Biochemist: The target is a chemoreceptor zinc-binding domain-containing protein from a Bryobacteraceae bacterium, with this sequence: MDAKVMAKRSELVSMVRRAISSHIRWRAYAQGLVAGVPVTEDKLPVAHTECRFGKWYFGEGMSAFGHLQIFKDIQGPHETLHAVYAQIHELVSRQRLAEAEAKLAQLTAISRTLIEQLELLEAEVGSR

The starting nanobody, numbered sequentially like the target, is: EVQLVESGGGLVQAGGSLRLSCVASGITLSGLILAWYRQPPGNERDWVATIVGGSTYYADSVKGRFTVSRDNAKNTLYLQMNSLEPEDTATYYCWDLLNNIWGQGTLVTVSS

Backbone model:
Amino acid sequence: MDAKVMAKRSELVSMVRRAISSHIRWRAYAQGLVAGVPVTEDKLPVAHTECRFGKWYFGEGMSAFGHLQIFKDIQGPHETLHAVYAQIHELVSRQRLAEAEAKLAQLTAISRTLIEQLELLEAEVGSR
Amino acid sequence: EVQLVESGGGLVQAGGSLRLSCVASGITLSGLILAWYRQPPGNERDWVATIVGGSTYYADSVKGRFTVSRDNAKNTLYLQMNSLEPEDTATYYCWDLLNNIWGQGTLVTVSS
């Protein structure tokens, strides 16, 4: 395995671990929003293509790992999580807190699935 | 045993329409988070759409042409596909994101 392949593998593992951590944080941010915690700029919704993982996923990640089914499966949960987060942020901004709380339960479930898929991807890549 | 079974695939001309069904057994769909994926021949599955409660989300490639809906009385998820293009040719799968259960797939072939 040449140095370029090893560097890409190391980058993938690092990106996946950061994605797990960041999407646990997105869940915590959503909990805070519903509980009335003030929104800081780093907690504003971003499009799934514009977070750090999303930029990598549709770029170098797809080029290197788009042949892995577990990699491709991640798109649905990842994009859905960002969209649901944006809906929670909007609902809270309009003081529709009961609806935001219902959406929080949905986001929590999506986050769990996304993290499970990311852990499977980490194991698949890490074992190779 | 929880099962998801897709149906409604077939051969259709470009510009045509099809409605796919995903029938659940052993589980009630109304509380689930469900997705449609499609696998083009010789390629990996691509995300098509997700339904979460009453909200639907779509991949850019199908926005405006495909509609996801759910009939809780029939325990069935639907994918209405309009303005079909040859690039929509694939085996279509439904996925229960919460329980990580996939259906067996239904083949859609769009000919020019």
């Amino acid at each position: 395995m040449d140095a370029k392949v090893m560097a890409k593998r190391s980058e993938l593992v690092s990106m996946v671990r950061r994605a797990i951590s960041s999407h646990i944080r997105w869940r915590a941010y959503a909990q805070g929003l519903v509980a009335g915690v003030p929104v800081t700029e780093d907690k504003l919704p971003v499009a799934h293509t514009e977070c750090r993982f999303g930029k990598w996923y549709f770029g170098e990640g797809m080029s290197a790992f788009g042949h892995l089914q577990i990699f491709k499966d991640i798109q649905g949960p990842h994009e859905t999580l960002h969209a649901v987060y944006a809906q929670i942020h909007e609902l809270v901004s309009r003081q529709r807190l009961a609806e935001a709380e219902a959406k929080l339960a949905q986001l929590t479930a999506i986050s769990r699935t996304l993290i499970e898929q990311l852990e499977l991807l980490e194991a698949e890549v890490g074992s190779r | 045993e929880v099962q998801l079974v897709e149906s409604g695939g077939g051969l259709v001309q470009a510009g045509g329409s099809l409605r796919l069904s995903c029938v659940a057994s052993g589980i009630t769909l109304s509380g689930l988070i469900l997705a449609w994926y499609r696998q083009p021949p010789g390629n990996e599955r691509d995300w098509v759409a997700t339904i979460v409660g009453g909200s639907t989300y779509y991949a850019d490639s199908v926005k405006g042409r495909f509609t996801v809906s759910r009939d809780n009385a029939k325990n069935t998820l639907y994918l209405q596909m309009n303005s079909l293009e040859p690039e929509d040719t694939a085996t279509y799968y439904c996925w229960d994101l919460l329980n990580n259960i996939w259906g067996q797939g239904t083949l859609v072939t769009v000919s020019s």

Structural biologist: All the structures and binding outcomes here come from computation, and none from measurement.

Biochemist: What happens in the first round, with Y57L in the binder's CDR2 and W95N in its CDR3?

Structural biologist: The modelled interaction gets weaker. Y57 lies against the target's T80, A83, V84 and Q87 and hydrogen-bonds to Q87, whereas leucine reaches only E79, T80 and A83. W95 rests on the target's P77 and Q117, while asparagine finds no lasting contact. Either lost ring could be responsible, and the starting design remains the parent.

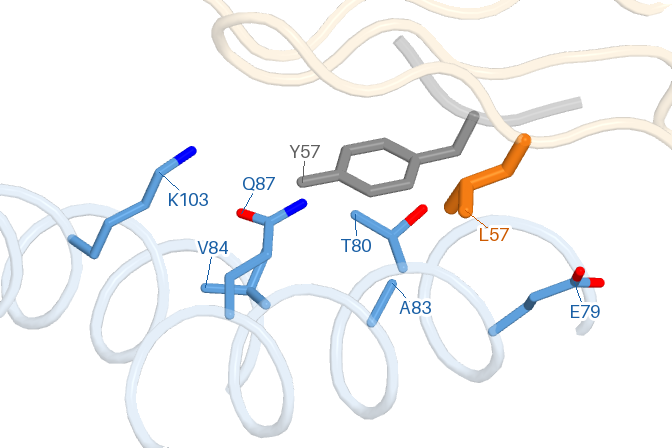
Y57L near the target's T80, A83, V84 and Q87, with the old side chain gray, the new one orange and target residues blue. The close-ups each come from a single predicted structure, whose polar contacts are dashed; a bond that most other predictions lack is treated as absent in the text.

Biochemist: What about Y57E with L98S, in CDR3?

Structural biologist: Predicted affinity decreases sharply. The edits remove the tyrosine ring and a leucine that touches the target's A109. No reliable pose emerges, so I cannot describe new contacts or divide the blame.

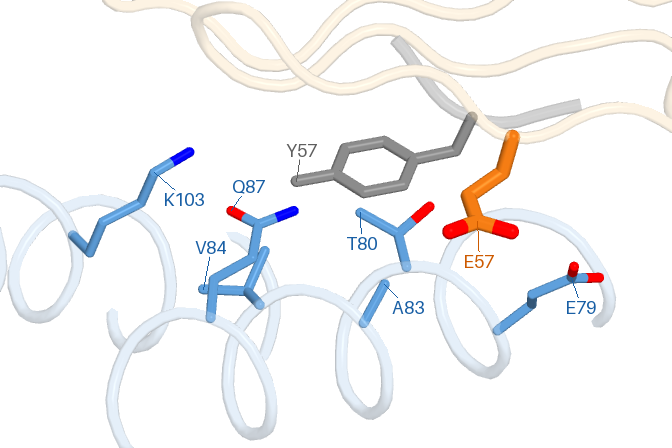
Y57E beside the target's E79, T80, A83, V84 and Q87.

Biochemist: And S55D, in CDR2?

Structural biologist: Predicted affinity increases. The serine's hydrogen bond to the target's K103 becomes a salt bridge. Aspartate is still short but adds a negative charge opposite the lysine, which probably explains the gain. This design becomes the parent.

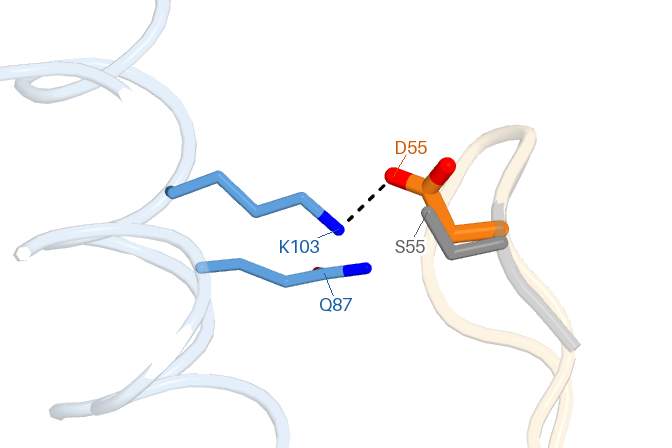
S55D with the target's Q87 and K103.

Biochemist: How does Y57E fare by itself?

Structural biologist: The modelled interaction gets much weaker. In this parent, Y57 covers the target's helix from T80 to Q87 and hydrogen-bonds to both Q87 and K103. Glutamate retains only the A83 contact and brings its charge close to the target's E79. Lost packing and repulsion probably both matter, and the tyrosine stays.

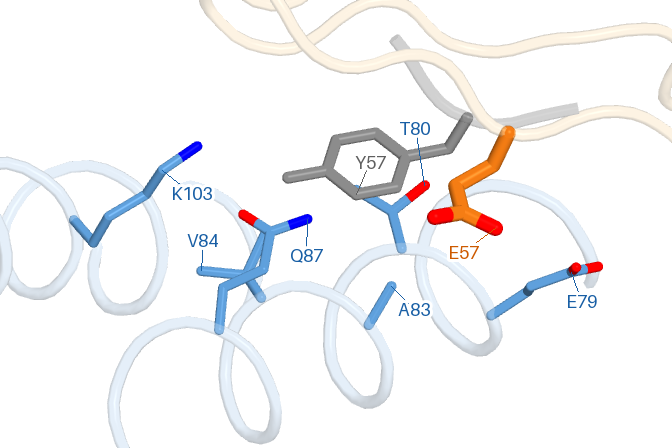
Y57E with the target's E79, A83, Q87 and K103.

Biochemist: What does L98E do?

Structural biologist: It makes the modelled interaction stronger and is carried forward. The leucine now only grazes the target's A109 and T113, while glutamate settles against A109. The binder's I33 also picks up the target's Q106, though Y57 loses V84. No new salt bridge appears, so these small shifts explain the gain only in part.

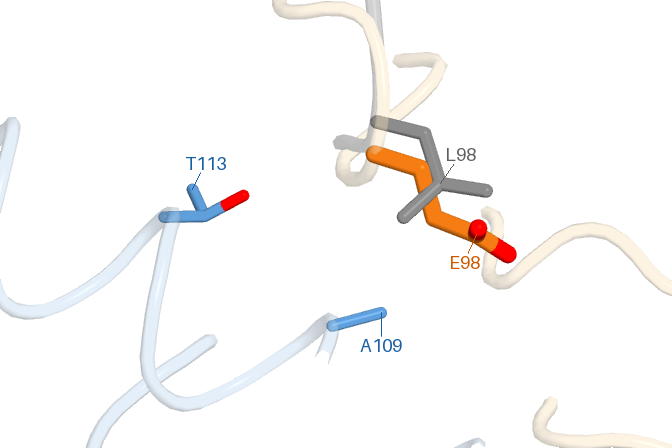
L98E beside the target's A109 and T113.

Biochemist: Back in CDR2, what comes of G53S?

Structural biologist: Predicted affinity decreases. The glycine hardly reaches the target's Q106, and serine adds a hydrogen bond to it, so the contacts don't explain the loss. Perhaps the loop needs a backbone shape that glycine adopts most easily. The parent is unchanged.

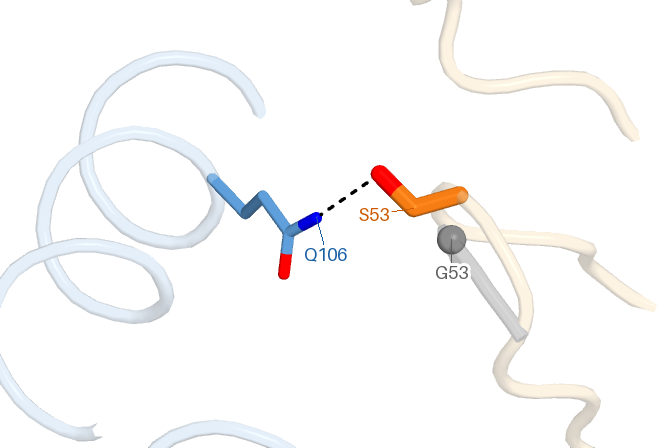
G53S next to the target's Q106.

Biochemist: And G53D?

Structural biologist: The modelled interaction gets far weaker. Where glycine only brushes the target's Q106, aspartate forms a salt bridge with K103, but the binder's D55 loses its own bridge to that lysine. The binder's T50 also loses its hydrogen bond to the target's T80. The new charge seems to displace existing interactions, so glycine stays.

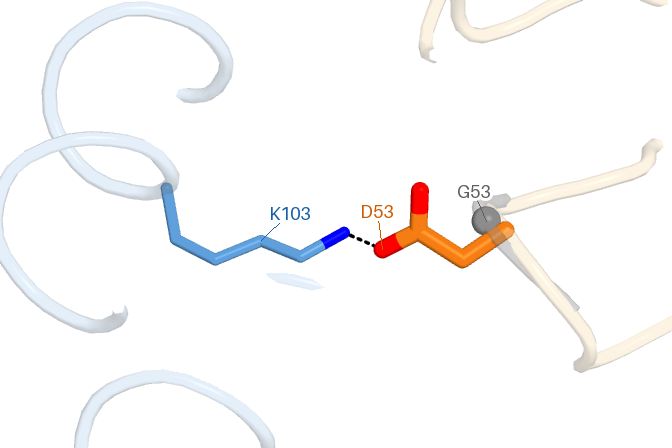
G53D and the target's K103, with the old binder superimposed on the new pose.

Biochemist: What is the effect of L97I, in CDR3?

Structural biologist: A decrease in predicted affinity. Leucine touches the target's P77 and T113, and its backbone hydrogen-bonds to T113. Isoleucine preserves both T113 interactions but loses P77, possibly because branching close to the backbone puts its bulk in the wrong place. The edit is dropped.

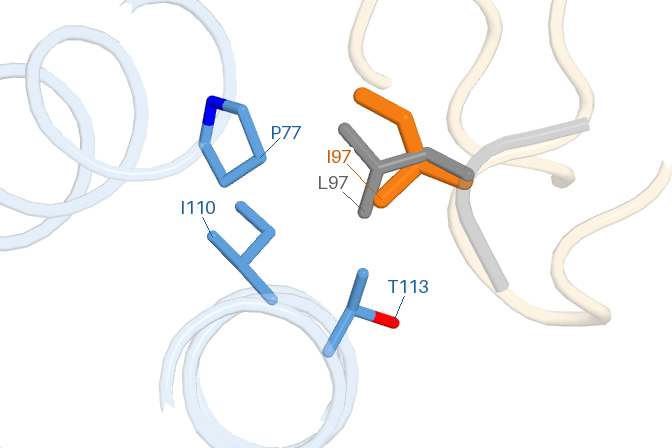
L97I among the target's P77, I110 and T113.

Biochemist: Suppose L97M comes together with Y58K, in CDR2?

Structural biologist: The modelled interaction gets stronger, and both edits enter the parent. Methionine keeps the leucine's contacts with the target's P77 and T113, including the backbone hydrogen bond. Binder position 58 scarcely meets the target's E79 as either tyrosine or lysine. Nearby, the binder's I33 trades the target's Q106 for A109, Y57 regains V84, and E98 eases off A109. A flexible methionine may fit better, or lysine may feel E79 from a distance, but neither edit can be credited alone.

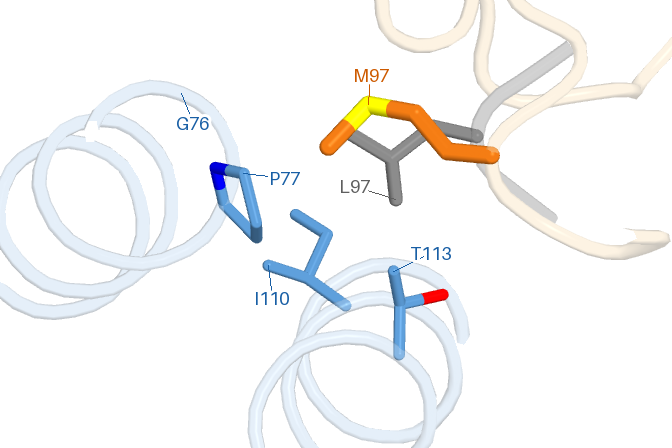
L97M with the target's G76, P77, I110 and T113.

Biochemist: How about W95M with M97L?

Structural biologist: Predicted affinity decreases steeply, and neither is kept. Tryptophan's packing against the target's P77 and Q117 gives way to a methionine that merely skims T113 and Q117. L97 contacts the target's P77, T80 and I110 and retains the backbone bond to T113, but the binder's D55 loses its salt bridge. Earlier parents accommodate L97, so I suspect the missing tryptophan, though this round doesn't isolate it.

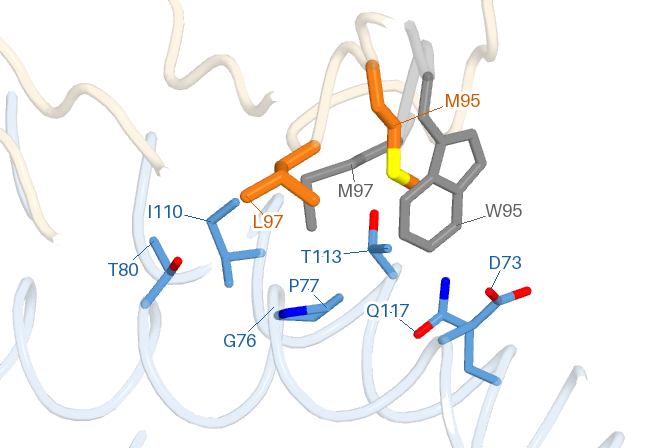
M97L and W95M near the target's P77, T80, I110, T113 and Q117.

Biochemist: What does a positive charge do, with Y57R?

Structural biologist: The modelled interaction becomes much weaker, so the parent stands. Arginine forms a salt bridge with the target's E79 but gives up the tyrosine's packing along the helix and its hydrogen bonds to Q87 and K103. The bond between the binder's T50 and the target's T80 goes too. An exposed ion pair apparently cannot replace a well-seated ring.

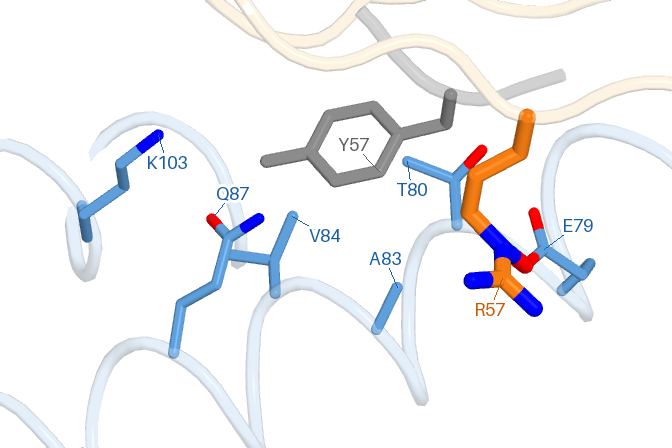
Y57R with the target's E79, T80, A83, V84, Q87 and K103.

Biochemist: And M97N?

Structural biologist: Predicted affinity decreases by a large margin. Asparagine touches and hydrogen-bonds to the target's T113 but, like isoleucine, misses the P77 contact that methionine makes. The binder's Y37 also loses some of its hold on the target's D73 and G76. The site seems to favor a nonpolar chain that reaches the proline, and M97 stays.

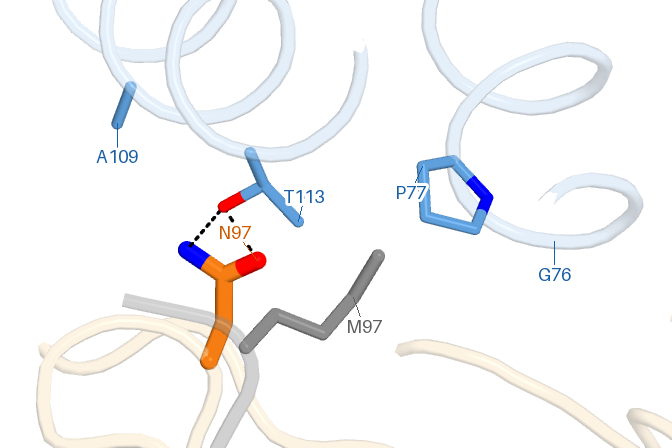
M97N near the target's G76, P77, A109 and T113.

Biochemist: What if M97N is paired with N100E, also in CDR3?

Structural biologist: Again the modelled interaction gets far weaker. In the parent, M97 spans the target's P77 and T113, while N100 just brushes Q117 and L120. The variant has no dependable pose and is set aside. M97N alone already causes a large loss, so this says little about N100E.

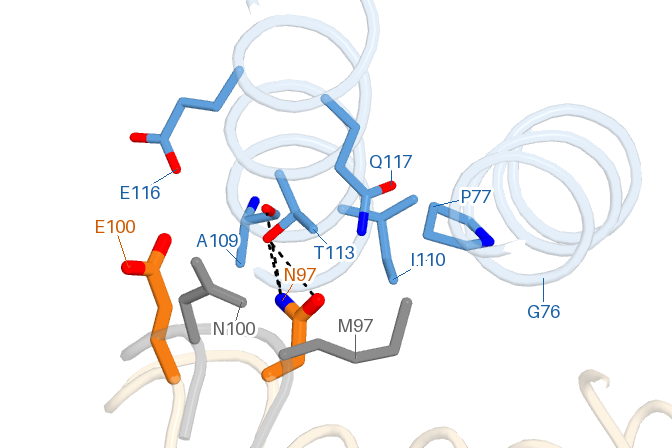
M97N and N100E near the target's P77, T113, E116 and Q117.

Biochemist: How do W95Y and E98F do together?

Structural biologist: Predicted affinity decreases greatly, and both are discarded. They replace the tryptophan on the target's P77 and Q117 and a glutamate that lightly touches A109 and T113. The model cannot place this binder with confidence, so whether the smaller ring at 95 or the new one at 98 matters more is unresolved.

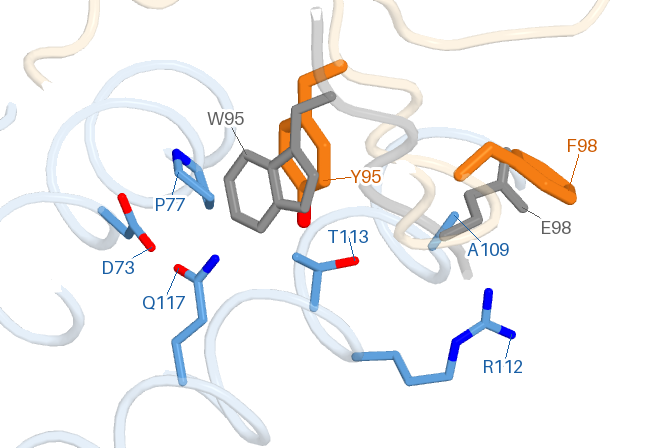
W95Y and E98F near the target's P77, A109, R112, T113 and Q117.

Biochemist: What about removing a side chain, with Y57G?

Structural biologist: The modelled interaction gets weaker, and the parent keeps Y57. Glycine makes no stable contact in place of the tyrosine's packing and hydrogen bonds, and the binder's T50 loses its bond to the target's T80. The loss is milder than with glutamate or arginine, suggesting that a charged side chain here costs something beyond the missing ring.

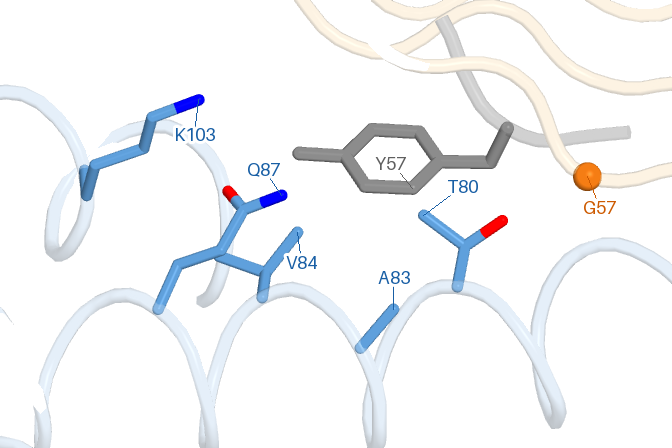
Y57G with the target's T80, A83, V84, Q87 and K103.

Biochemist: And T50S with G53I, both in CDR2?

Structural biologist: There is a large decrease in predicted affinity, so neither carries over. Serine preserves the hydrogen bond to the target's T80 but, lacking threonine's methyl group, loses the packing. Isoleucine presses against the target's Q106, which glycine hardly reaches. The result fits a preference for glycine at 53, although either edit could contribute.

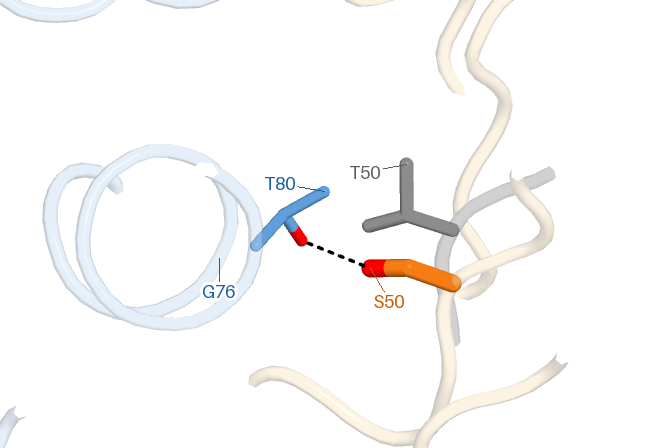
T50S beside the target's G76 and T80.

Biochemist: What happens with D55A?

Structural biologist: The modelled interaction gets weaker. Aspartate's salt bridge with the target's K103 shrinks to a glancing contact from alanine. Together with the earlier gain over serine, this suggests that the charge is what counts, and D55 stays.

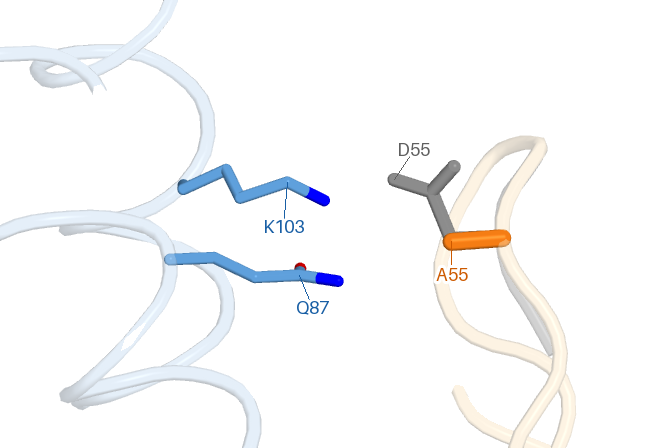
D55A with the target's Q87 and K103.

Biochemist: And K58R?

Structural biologist: Predicted affinity is essentially unchanged. Both side chains are positive, and both remain at the fringe of the target's E79. The binder's M97 gains a contact with the target's G76, to no evident benefit, and the parent keeps its lysine.

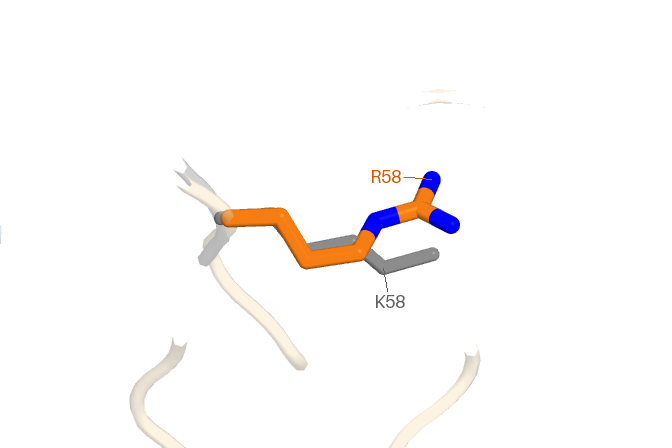
K58R, with no target residue near enough to be drawn.

Biochemist: Which design is best overall?

Structural biologist: The one carrying S55D, Y58K, L97M and L98E. Its modelled interaction is far stronger than the starting design's, and its interface is predicted with confidence. Its sequence is: EVQLVESGGGLVQAGGSLRLSCVASGITLSGLILAWYRQPPGNERDWVATIVGGDTYKADSVKGRFTVSRDNAKNTLYLQMNSLEPEDTATYYCWDMENNIWGQGTLVTVSS

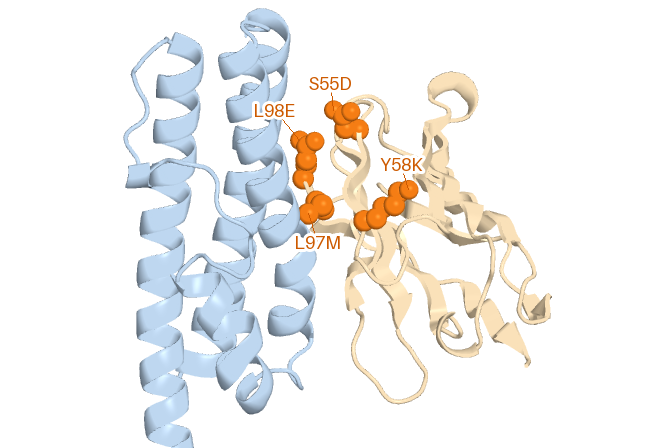
The whole final complex, with the target pale blue, the binder pale orange and side chains that differ from the start as orange spheres.

Biochemist: So what does this target want from a binder?

Structural biologist: The predictions favor close packing along its mostly helical surface, with a few well-placed charges. In CDR2, that means tyrosine at 57 to cover the target's T80, A83, V84 and Q87, aspartate at 55 opposite K103, and glycine at 53. In CDR3, they favor methionine or leucine at 97 to span the target's P77 and T113, and glutamate over leucine at 98. W95, on the target's P77 and Q117, and T50, on its T80, look worth keeping, though neither is changed alone. Lysine and arginine serve about equally at 58.

Unedited binder residues carry the rest. I33 and V52 meet the target's I110, while in the framework Y37 and W102 contact D73, W47 covers Q75, G76 and E79, and R45 and D46 form salt bridges with D73 and K72.

The predictions disfavor a charge or a missing ring at 57, a side chain at 53, and a residue at 97 that misses the target's P77. They also warn against adding a hydrogen bond or salt bridge at the expense of existing packing or another ion pair.